Side-chain replacements in a minibinder against bacterial thymidine kinase

The target is a bacterial thymidine kinase. Its site is a stretch of loop and strand where acidic and hydrophobic side chains lie close together, with a helix alongside.

Target sequence: MIYIVCGEINAGKTSWMADDYRQQKAADGFVCKKVFADAQHIGYDLEHLSTGERCRFIRKPGFLPEDWNEVAFLAERYSFCSEGFVFADKIADAAMANGCNRFYIDEIGPLELMQQGFHDLLVRLLRNQQSDLVIAVRSCLVDDVKKLFNLGEATQINIV

Starting binder, 66 residues: QYLAFYSADALLRHRREIHEAQGVDQAIRFVRQRLEKMEEQGIGEDDEAYARLRAFYEELLAERAQ

Structure prediction before any mutation:
């Protein structure tokens, strides 16, 4: 079963996914958590749902570490590092090896629509059909995401 | 459309933002990093994005040398 959690930026998709995760017995996945420096939003870390472990993932210009291995960027604002994608892959591999029945991906967005970022991970998980998938998608991208990944039958959950 | 990987303008704009926000040394690191990744993929001076990024790299090196 595939679930699309959709809503606008800051509508609470990440909170919804974390709450849904806490109701499950054999679930895992990752969510994006905002990172701040002196109250300024500087990017996102990935957080592993089952362990609470975080990995650096996205930073804005002005806040890139010197040892940041950038593998992608979006618009003028977001640099993506390789460590976050490696971390996400390891989480998914471990979850599938442990018999995970519900896997959370926060978020599928413009990078994935260009067949980068989590694109190959999502394709792999869809082909394996081992677990339910819960993916977060901004409302304006839902139709494009459904088309690209052939998700017309997915259950859509709208966050208000 | 996602232009961050397709447009020479978007690639250069991103690197200029790093330069403005973090200075010449950080800009050099990220321009060099991108050029190296492009070279690993067989992209060189006959590509518009590579050539413009290379020119910006040389500008940054000249700035640091001052």
């Amino acid at each position: 079963m595939i679930y699309i959690v959709c809503g606008e930026i800051n509508a609470g998709k990440t909170s919804w996914m974390a709450d849904d995760y806490r109701q499950q017995k054999a679930a895992d996945g990752f969510v994006c958590k905002k990172v701040f420096a002196d109250a300024q939003h500087i990017g996102y870390d990935l957080e592993h749902l089952s362990t609470g472990e975080r990995c650096r993932f996205i930073r804005k210009p002005g806040f890139l570490p010197e040892d940041w291995n950038e593998v992608a960027f979006l618009a003028e604002r977001y640099s993506f590092c390789s460590e976050g994608f490696v971390f996400a892959d390891k989480i998914a591999d471990a979850a599938m090896a442990n018999g995970c029945n519900r896997f959370y991906i926060d978020e599928i967005g413009p990078l994935e629509l260009m067949q980068q970022g989590f694109h190959d991970l999502l394709v792999r998980l869809l082909r394996n059909q081992q677990s339910d998938l819960v993916i977060a998608v901004r409302s304006c991208l839902v139709d494009d995401v459904k088309k690209l990944f052939n998700l017309g039958e997915a259950t859509q959950i709208n966050i208000v | 459309q996602y232009l961050a990987f397709y447009s020479a303008d978007a690639l250069l704009r991103h690197r200029r933002e790093i330069h403005e926000a973090q200075g010449v040394d950080q800009a050099i690191r990220f321009v060099r990093q991108r050029l190296e990744k492009m070279e690993e993929q067989g992209i060189g001076e006959d590509d518009e994005a590579y050539a413009r990024l290379r020119a910006f790299y040389e500008e940054l090196l000249a700035e640091r040398a001052q």

Every structure and binding outcome described here is computed, not measured. At the start, binder helices 1 and 2 cover the target from Pro61 to Glu76, and the binder's N-terminal loop reaches target Ala72 and Met114. Each variant is made from, and compared with, the current lead, meaning the best design so far.

1. Tyr6Trp, in the binder's loop, is predicted to bind more weakly than the starting design. Tyr6 rests against target Met114, whereas the variant has no reliably modelled position on the target. The larger indole may fit poorly where the phenol sits.

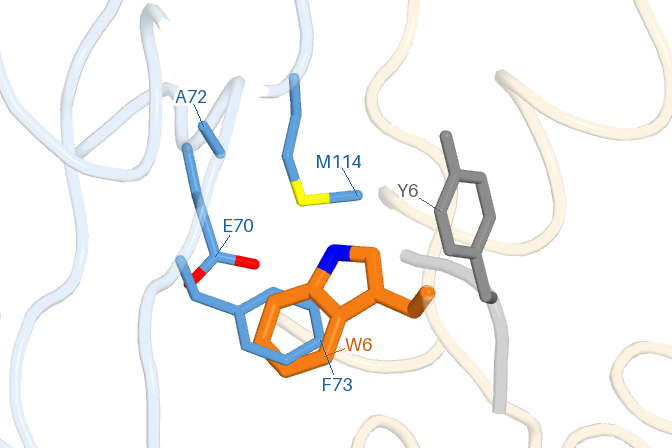
Tyr6Trp overlaid on the lead's pose near target Phe73 and Met114, with the old side chain gray, the new one orange and target residues blue. Only one of the repeated predictions is pictured each time, with dashes for its possible hydrogen bonds; the discussion ignores those that don't recur across predictions.

2. Tyr6Ile with Phe30Tyr is expected to reduce affinity greatly. In the lead, Tyr6 meets target Met114, and Phe30 in helix 2 lies against target Leu64, Trp68 and Glu70. The variant's placement is uncertain. Losing the loop's ring or burying a new hydroxyl could each be responsible.

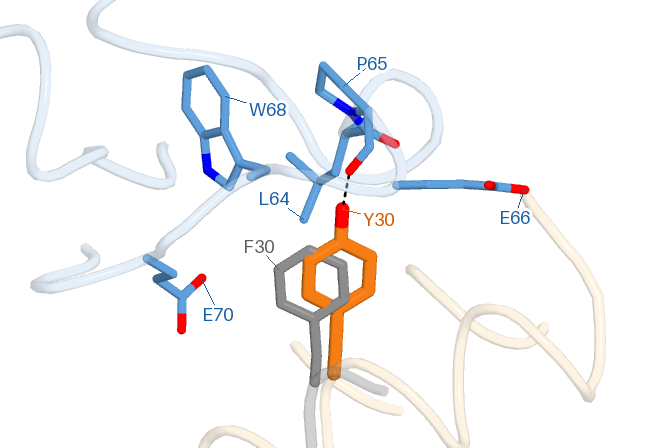
Phe30Tyr beside target Leu64, Trp68 and Glu70.

3. Lys37Asp, in helix 2, is predicted to bind much more weakly. Lys37 hydrogen-bonds to target Asn69 and the backbone of Glu70, and no dependable complex emerges with aspartate. A short, negative side chain probably cannot reach those partners and may be repelled by this acidic stretch.

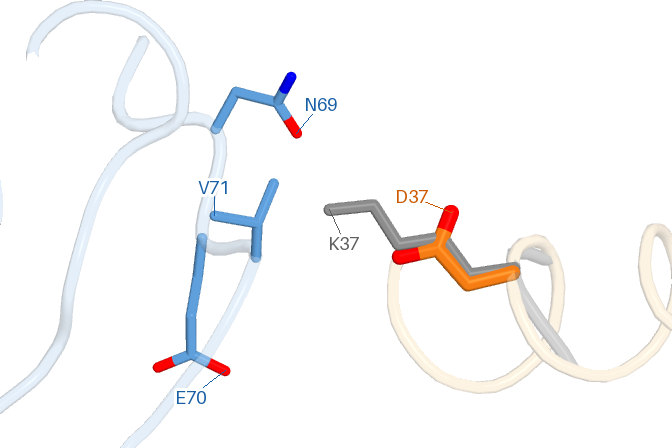
Lys37Asp overlaid on the lead's pose near target Asn69, Glu70 and Val71.

4. Pairing Phe30Trp with Arg34Lys in helix 2 is expected to reduce affinity sharply. Phe30 covers target Leu64 and Trp68, while Arg34 forms a salt bridge with target Glu70. Although aromatic character and charge are preserved, the variant cannot be placed reliably, suggesting that shape matters at one or both positions.

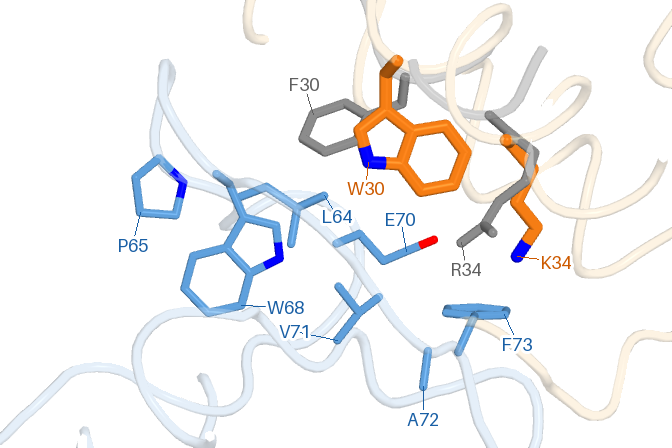
Phe30Trp and Arg34Lys with target Leu64, Trp68, Glu70 and Phe73.

5. With Glu17Ser, in helix 1, the binder is predicted to bind far more weakly. Glu17 lies against target Pro61 and Glu76; what serine would touch is unresolved. Small, polar and a poor helix former, serine may offer too little nonpolar surface or loosen the helix.

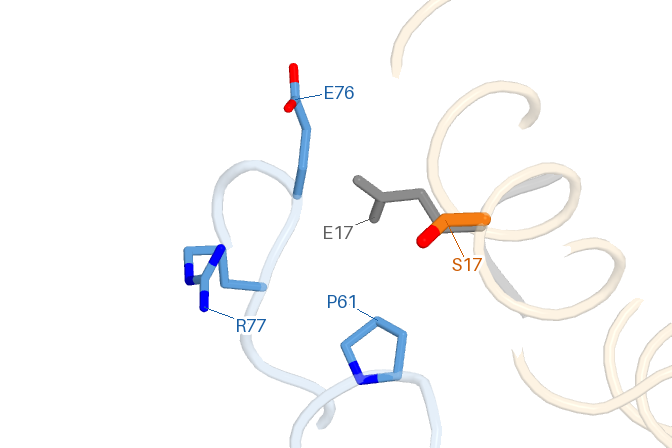
Glu17Ser overlaid on the lead's pose near target Pro61, Glu76 and Arg77.

6. Tyr6Trp plus Phe30Leu is expected to reduce affinity substantially. The original rings contact target Met114 and the Leu64 and Trp68 patch, respectively, and the variant has no convincing docked arrangement. It fares worse than Tyr6Trp alone, so leucine probably adds a cost, perhaps by covering less of the patch.

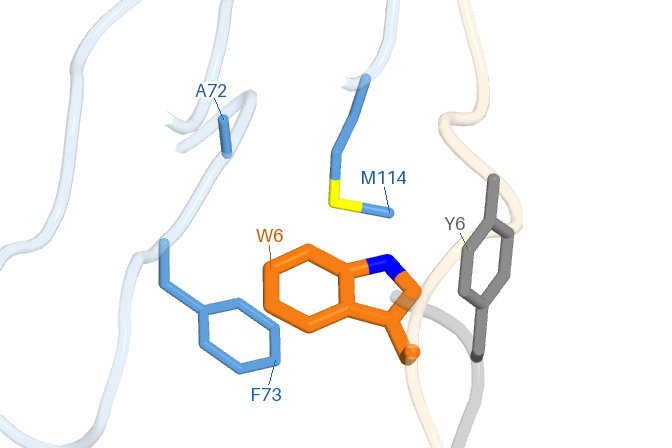
Tyr6Trp overlaid on the lead's pose near target Ala72, Phe73 and Met114.

7. The variant carrying Phe5Asn and Tyr6Met is predicted to bind more weakly. These loop residues originally lean on target Ala72 and Met114, respectively, and without them the binding geometry is uncertain. The loss of aromatic surface is a plausible cause, though the two effects cannot be separated.

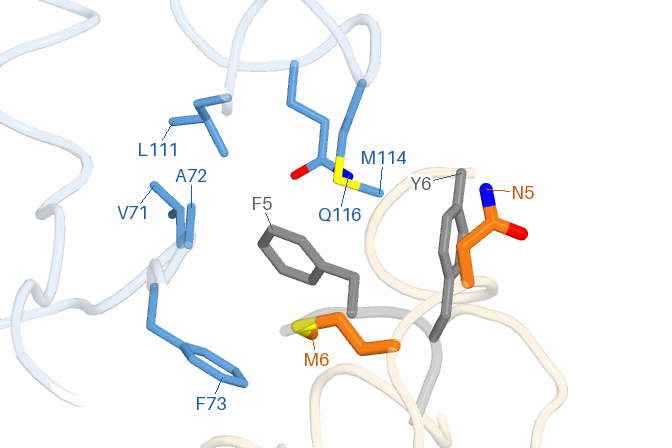
Phe5Asn and Tyr6Met overlaid on the lead's pose near target Ala72, Phe73 and Met114.

8. Gln26Arg, in helix 2, is expected to reduce affinity markedly. Gln26 hydrogen-bonds to the target backbone at Leu64 and Pro65, while arginine yields no trustworthy complex. Its longer side chain, which donates hydrogen bonds but cannot accept them, may not match that backbone.

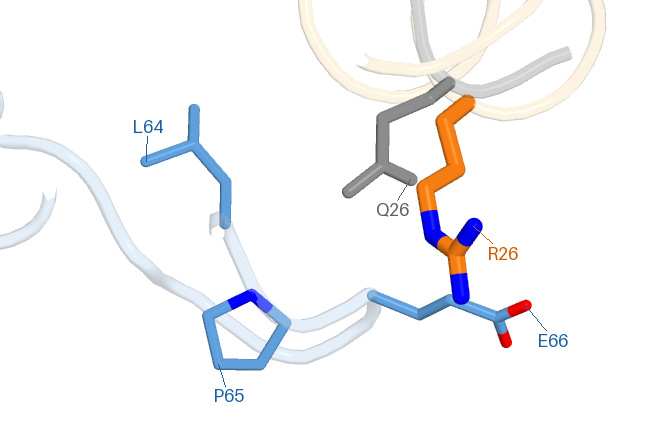
Gln26Arg overlaid on the lead's pose near target Leu64, Pro65 and Glu66.

9. Arg15Tyr, in helix 1, is predicted to bind far more tightly and becomes the current lead. Arginine's salt bridge with target Glu70 gives way to a tyrosine that both hydrogen-bonds to that glutamate and lies against it. The ring probably helps by adding close packing while keeping a polar link. Binder His14 and Gln22 gain packing with target Glu70 and Phe63, respectively, while binder Tyr6 leaves target Met114 and binder Lys37 loses its backbone hydrogen bond.

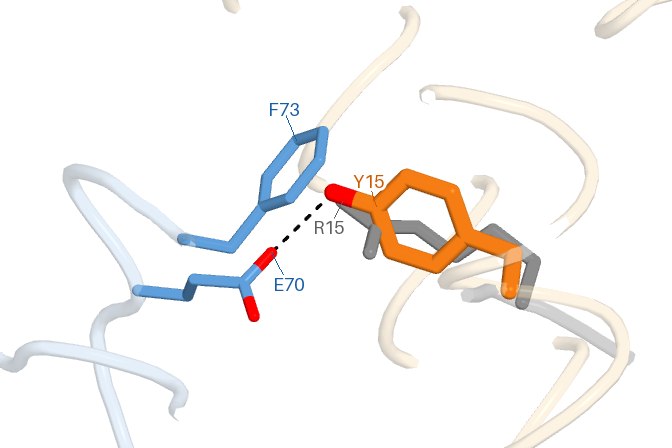
Arg15Tyr beside target Glu70 and Phe73.

10. Phe5Gln is expected to reduce affinity greatly relative to the new lead. There, the loop's Phe5 sits against target Met114, which glutamine only grazes. Binder Gln22 also loses contact with target Phe63. A polar amide is probably a poor substitute for a ring beside methionine.

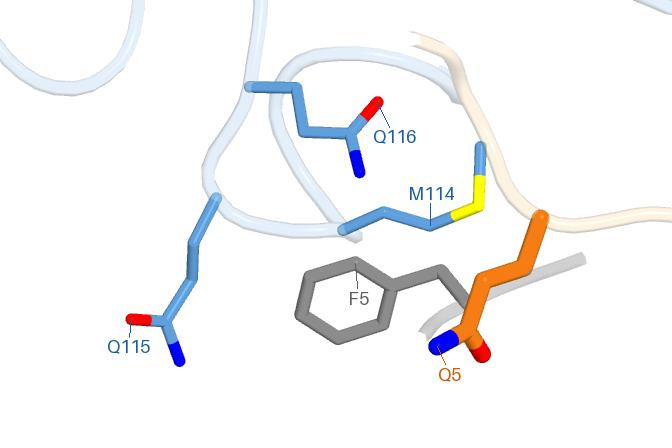
Phe5Gln beside target Met114, Gln115 and Gln116.

11. With Ala21Gly and Lys37Leu together, the binder is predicted to bind much more weakly. It adopts a different pose: position 21 in helix 1 loses its faint contact with target Gly62, and position 37 trades its hydrogen bond to target Asn69 for packing against Asp120. A more flexible helix or the missing lysine amine could explain the move.

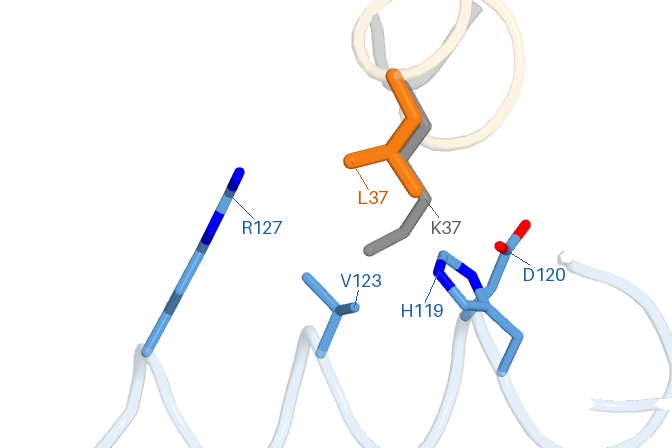
Lys37Leu near target His119, Asp120 and Val123, with the old binder overlaid on the new pose.

12. Arg13Gly, in helix 1, is expected to reduce affinity severely. Arg13 forms a salt bridge with target Glu76, and the glycine variant finds no well-defined position. Glycine removes the charge pairing and may also destabilize the helix.

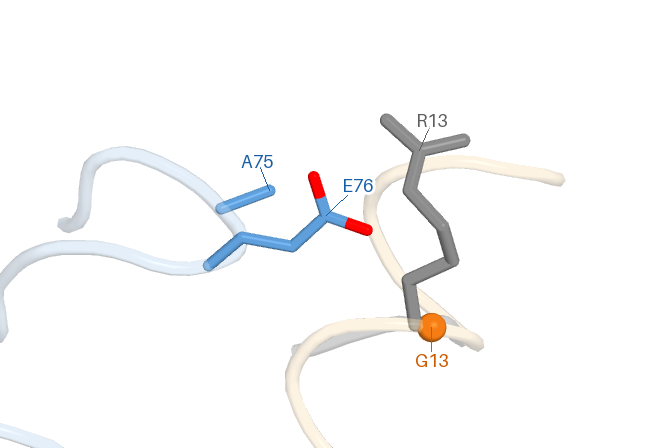
Arg13Gly overlaid on the lead's pose near target Ala75 and Glu76.

13. Ala10Glu with Glu17Ala, both in helix 1, is predicted to bind more tightly, and both replacements join Arg15Tyr in the current lead. Position 10 only brushes target Phe73 and Ala75, before and after. Ala17 contacts target Pro61 and Glu76, where the preceding lead's Glu17 meets only Pro61. Binder Arg13, His14 and Arg34 gain packing with target Glu76, Ala75 and Phe73, respectively; His14 loses packing with target Glu70, and binder Gln26 its bond to the target's Leu64 backbone. Alanine may relieve repulsion near Glu76 while supporting the helix better than serine, but neither replacement is tested alone.

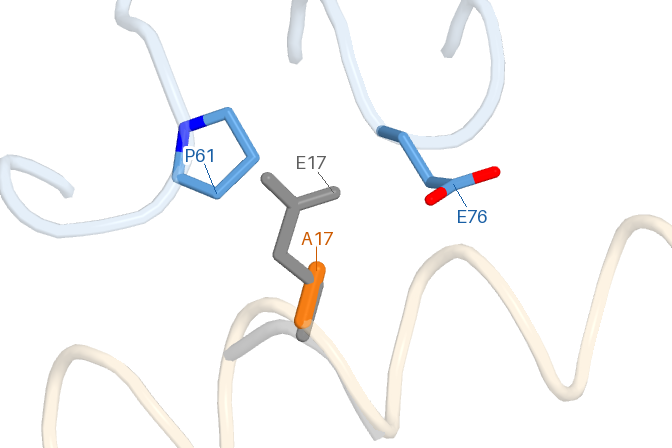
Glu17Ala beside target Pro61 and Glu76.

14. Arg34Trp, in helix 2, is expected to reduce affinity sharply. In the current lead, Arg34 pairs with target Glu70 and lies against Phe73, but tryptophan's contacts cannot be assigned reliably. A neutral indole cannot keep the salt bridge and may be too broad for the space.

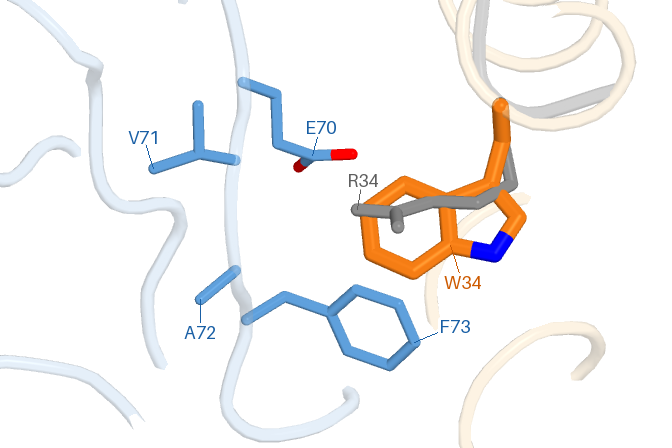
Arg34Trp overlaid on the lead's pose near target Glu70 and Phe73.

15. Arg13Lys with Phe30Gln leaves predicted affinity about the same, so the lead stands. Lys13 keeps the salt bridge and packing with target Glu76 and also reaches Ala75. Gln30 still touches target Leu64 but hydrogen-bonds to the backbone of Trp68 in place of the ring's packing. Smaller adjustments follow along helix 1, including a bond from binder Gln22 to the target's Phe63 backbone. New polar contacts may offset the lost ring.

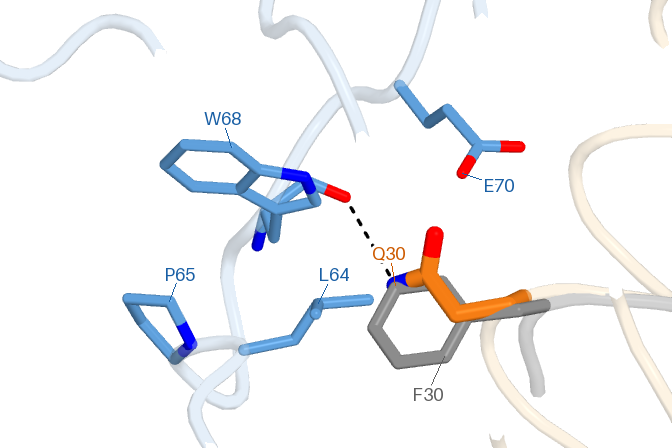
Phe30Gln beside target Leu64, Pro65 and Trp68.

16. The combination of Arg13Lys and Arg34Trp is predicted to bind far more weakly. The arginines pair with target Glu76 and Glu70, respectively, and the variant gives no credible bound arrangement. Tryptophan is the likelier cause, since it has a similar effect alone and Lys13 keeps its salt bridge in variant 15.

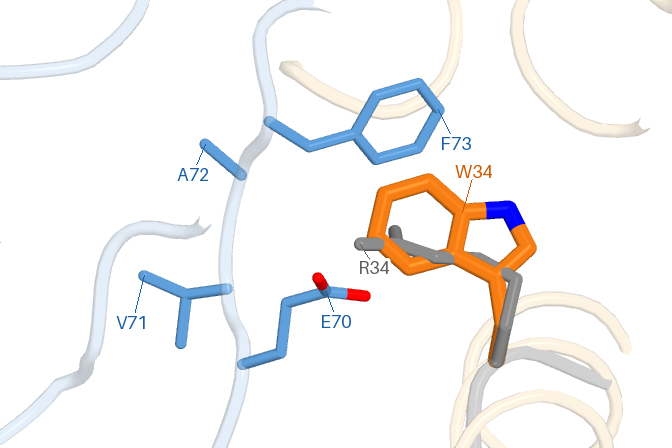
Arg34Trp overlaid on the lead's pose near target Glu70, Val71, Ala72 and Phe73.

17. Leu11Thr, in helix 1, is expected to leave affinity essentially unchanged and is not carried forward. Leu11 rests on target Phe73, which the shorter threonine scarcely reaches. The contact may be dispensable because binder His14 and Arg34 also cover that ring.

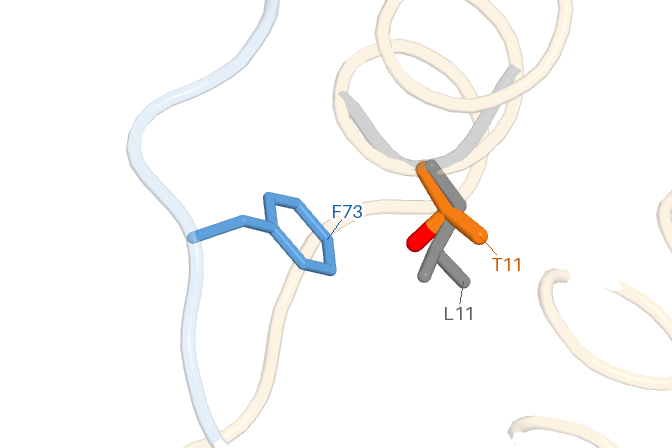
Leu11Thr beside target Phe73.

18. Leu11Val with Arg34Trp is expected to reduce affinity greatly. The binder shifts, Val11 loses leucine's contact with target Phe73, and Trp34 meets target Met114 instead of Glu70 and Phe73. Also lost are binder Arg13's salt bridge, Tyr15's packing against target Glu70 and Gln22's bond to the target's Gly62 backbone. Given variant 14, tryptophan probably accounts for much of the effect.

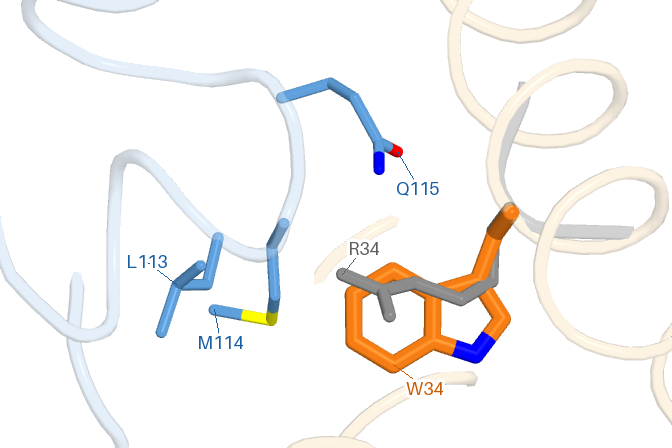
Arg34Trp near target Leu113, Met114 and Gln115, with the old binder overlaid on the new pose.

The best design overall is variant 13, which carries Ala10Glu, Arg15Tyr and Glu17Ala. It is predicted to bind far more tightly than the starting design, and its interface is modelled with confidence.

Final binder: QYLAFYSADELLRHYRAIHEAQGVDQAIRFVRQRLEKMEEQGIGEDDEAYARLRAFYEELLAERAQ

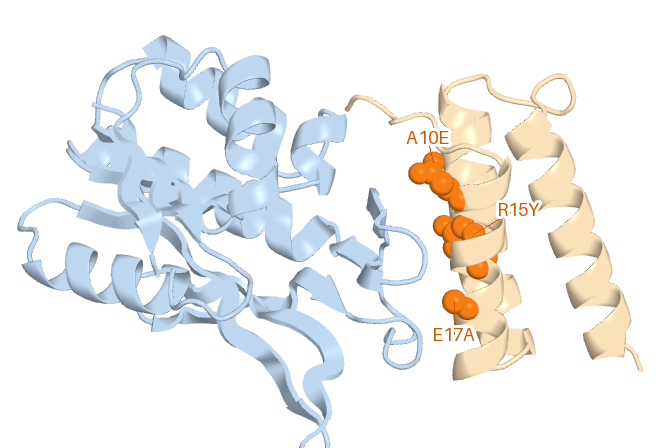
The final complex, with the target pale blue, the binder pale orange and the side chains that differ from the start as orange spheres.

The predictions favor a binder that surrounds target Glu70 with side chains offering both polar bonds and packing. On the binder, these are tyrosine at 15, the clearest single gain, along with His14 and Arg34, which also cover target Phe73. Near target Glu76, they favor a positive residue at binder position 13 and alanine at 17, although the alanine is tested only alongside Glu10.

Along the target's loop, binder Gln22 and Gln33 bond to backbone, binder Ile18 and Phe30 cover target Leu64, and binder Lys37 bonds to target Asn69. Positions 14, 18, 22 and 33 are never varied, so their roles rest on modelled contacts alone. The binder's own loop does best with Phe5 and Tyr6, the latter finishing against target Phe73 and hydrogen-bonded to its backbone and to target Gln116. There is some latitude at binder position 11, which accepts threonine, and at 30, which accepts glutamine when paired with Lys13.

The predictions argue against tryptophan at binder positions 6 and 34, glutamine at 5, glycine at 13, serine at 17, arginine at 26 and aspartate at 37. Extra bulk or positive charge is not enough for this acidic site, which appears to reward side chains that fit their particular partners.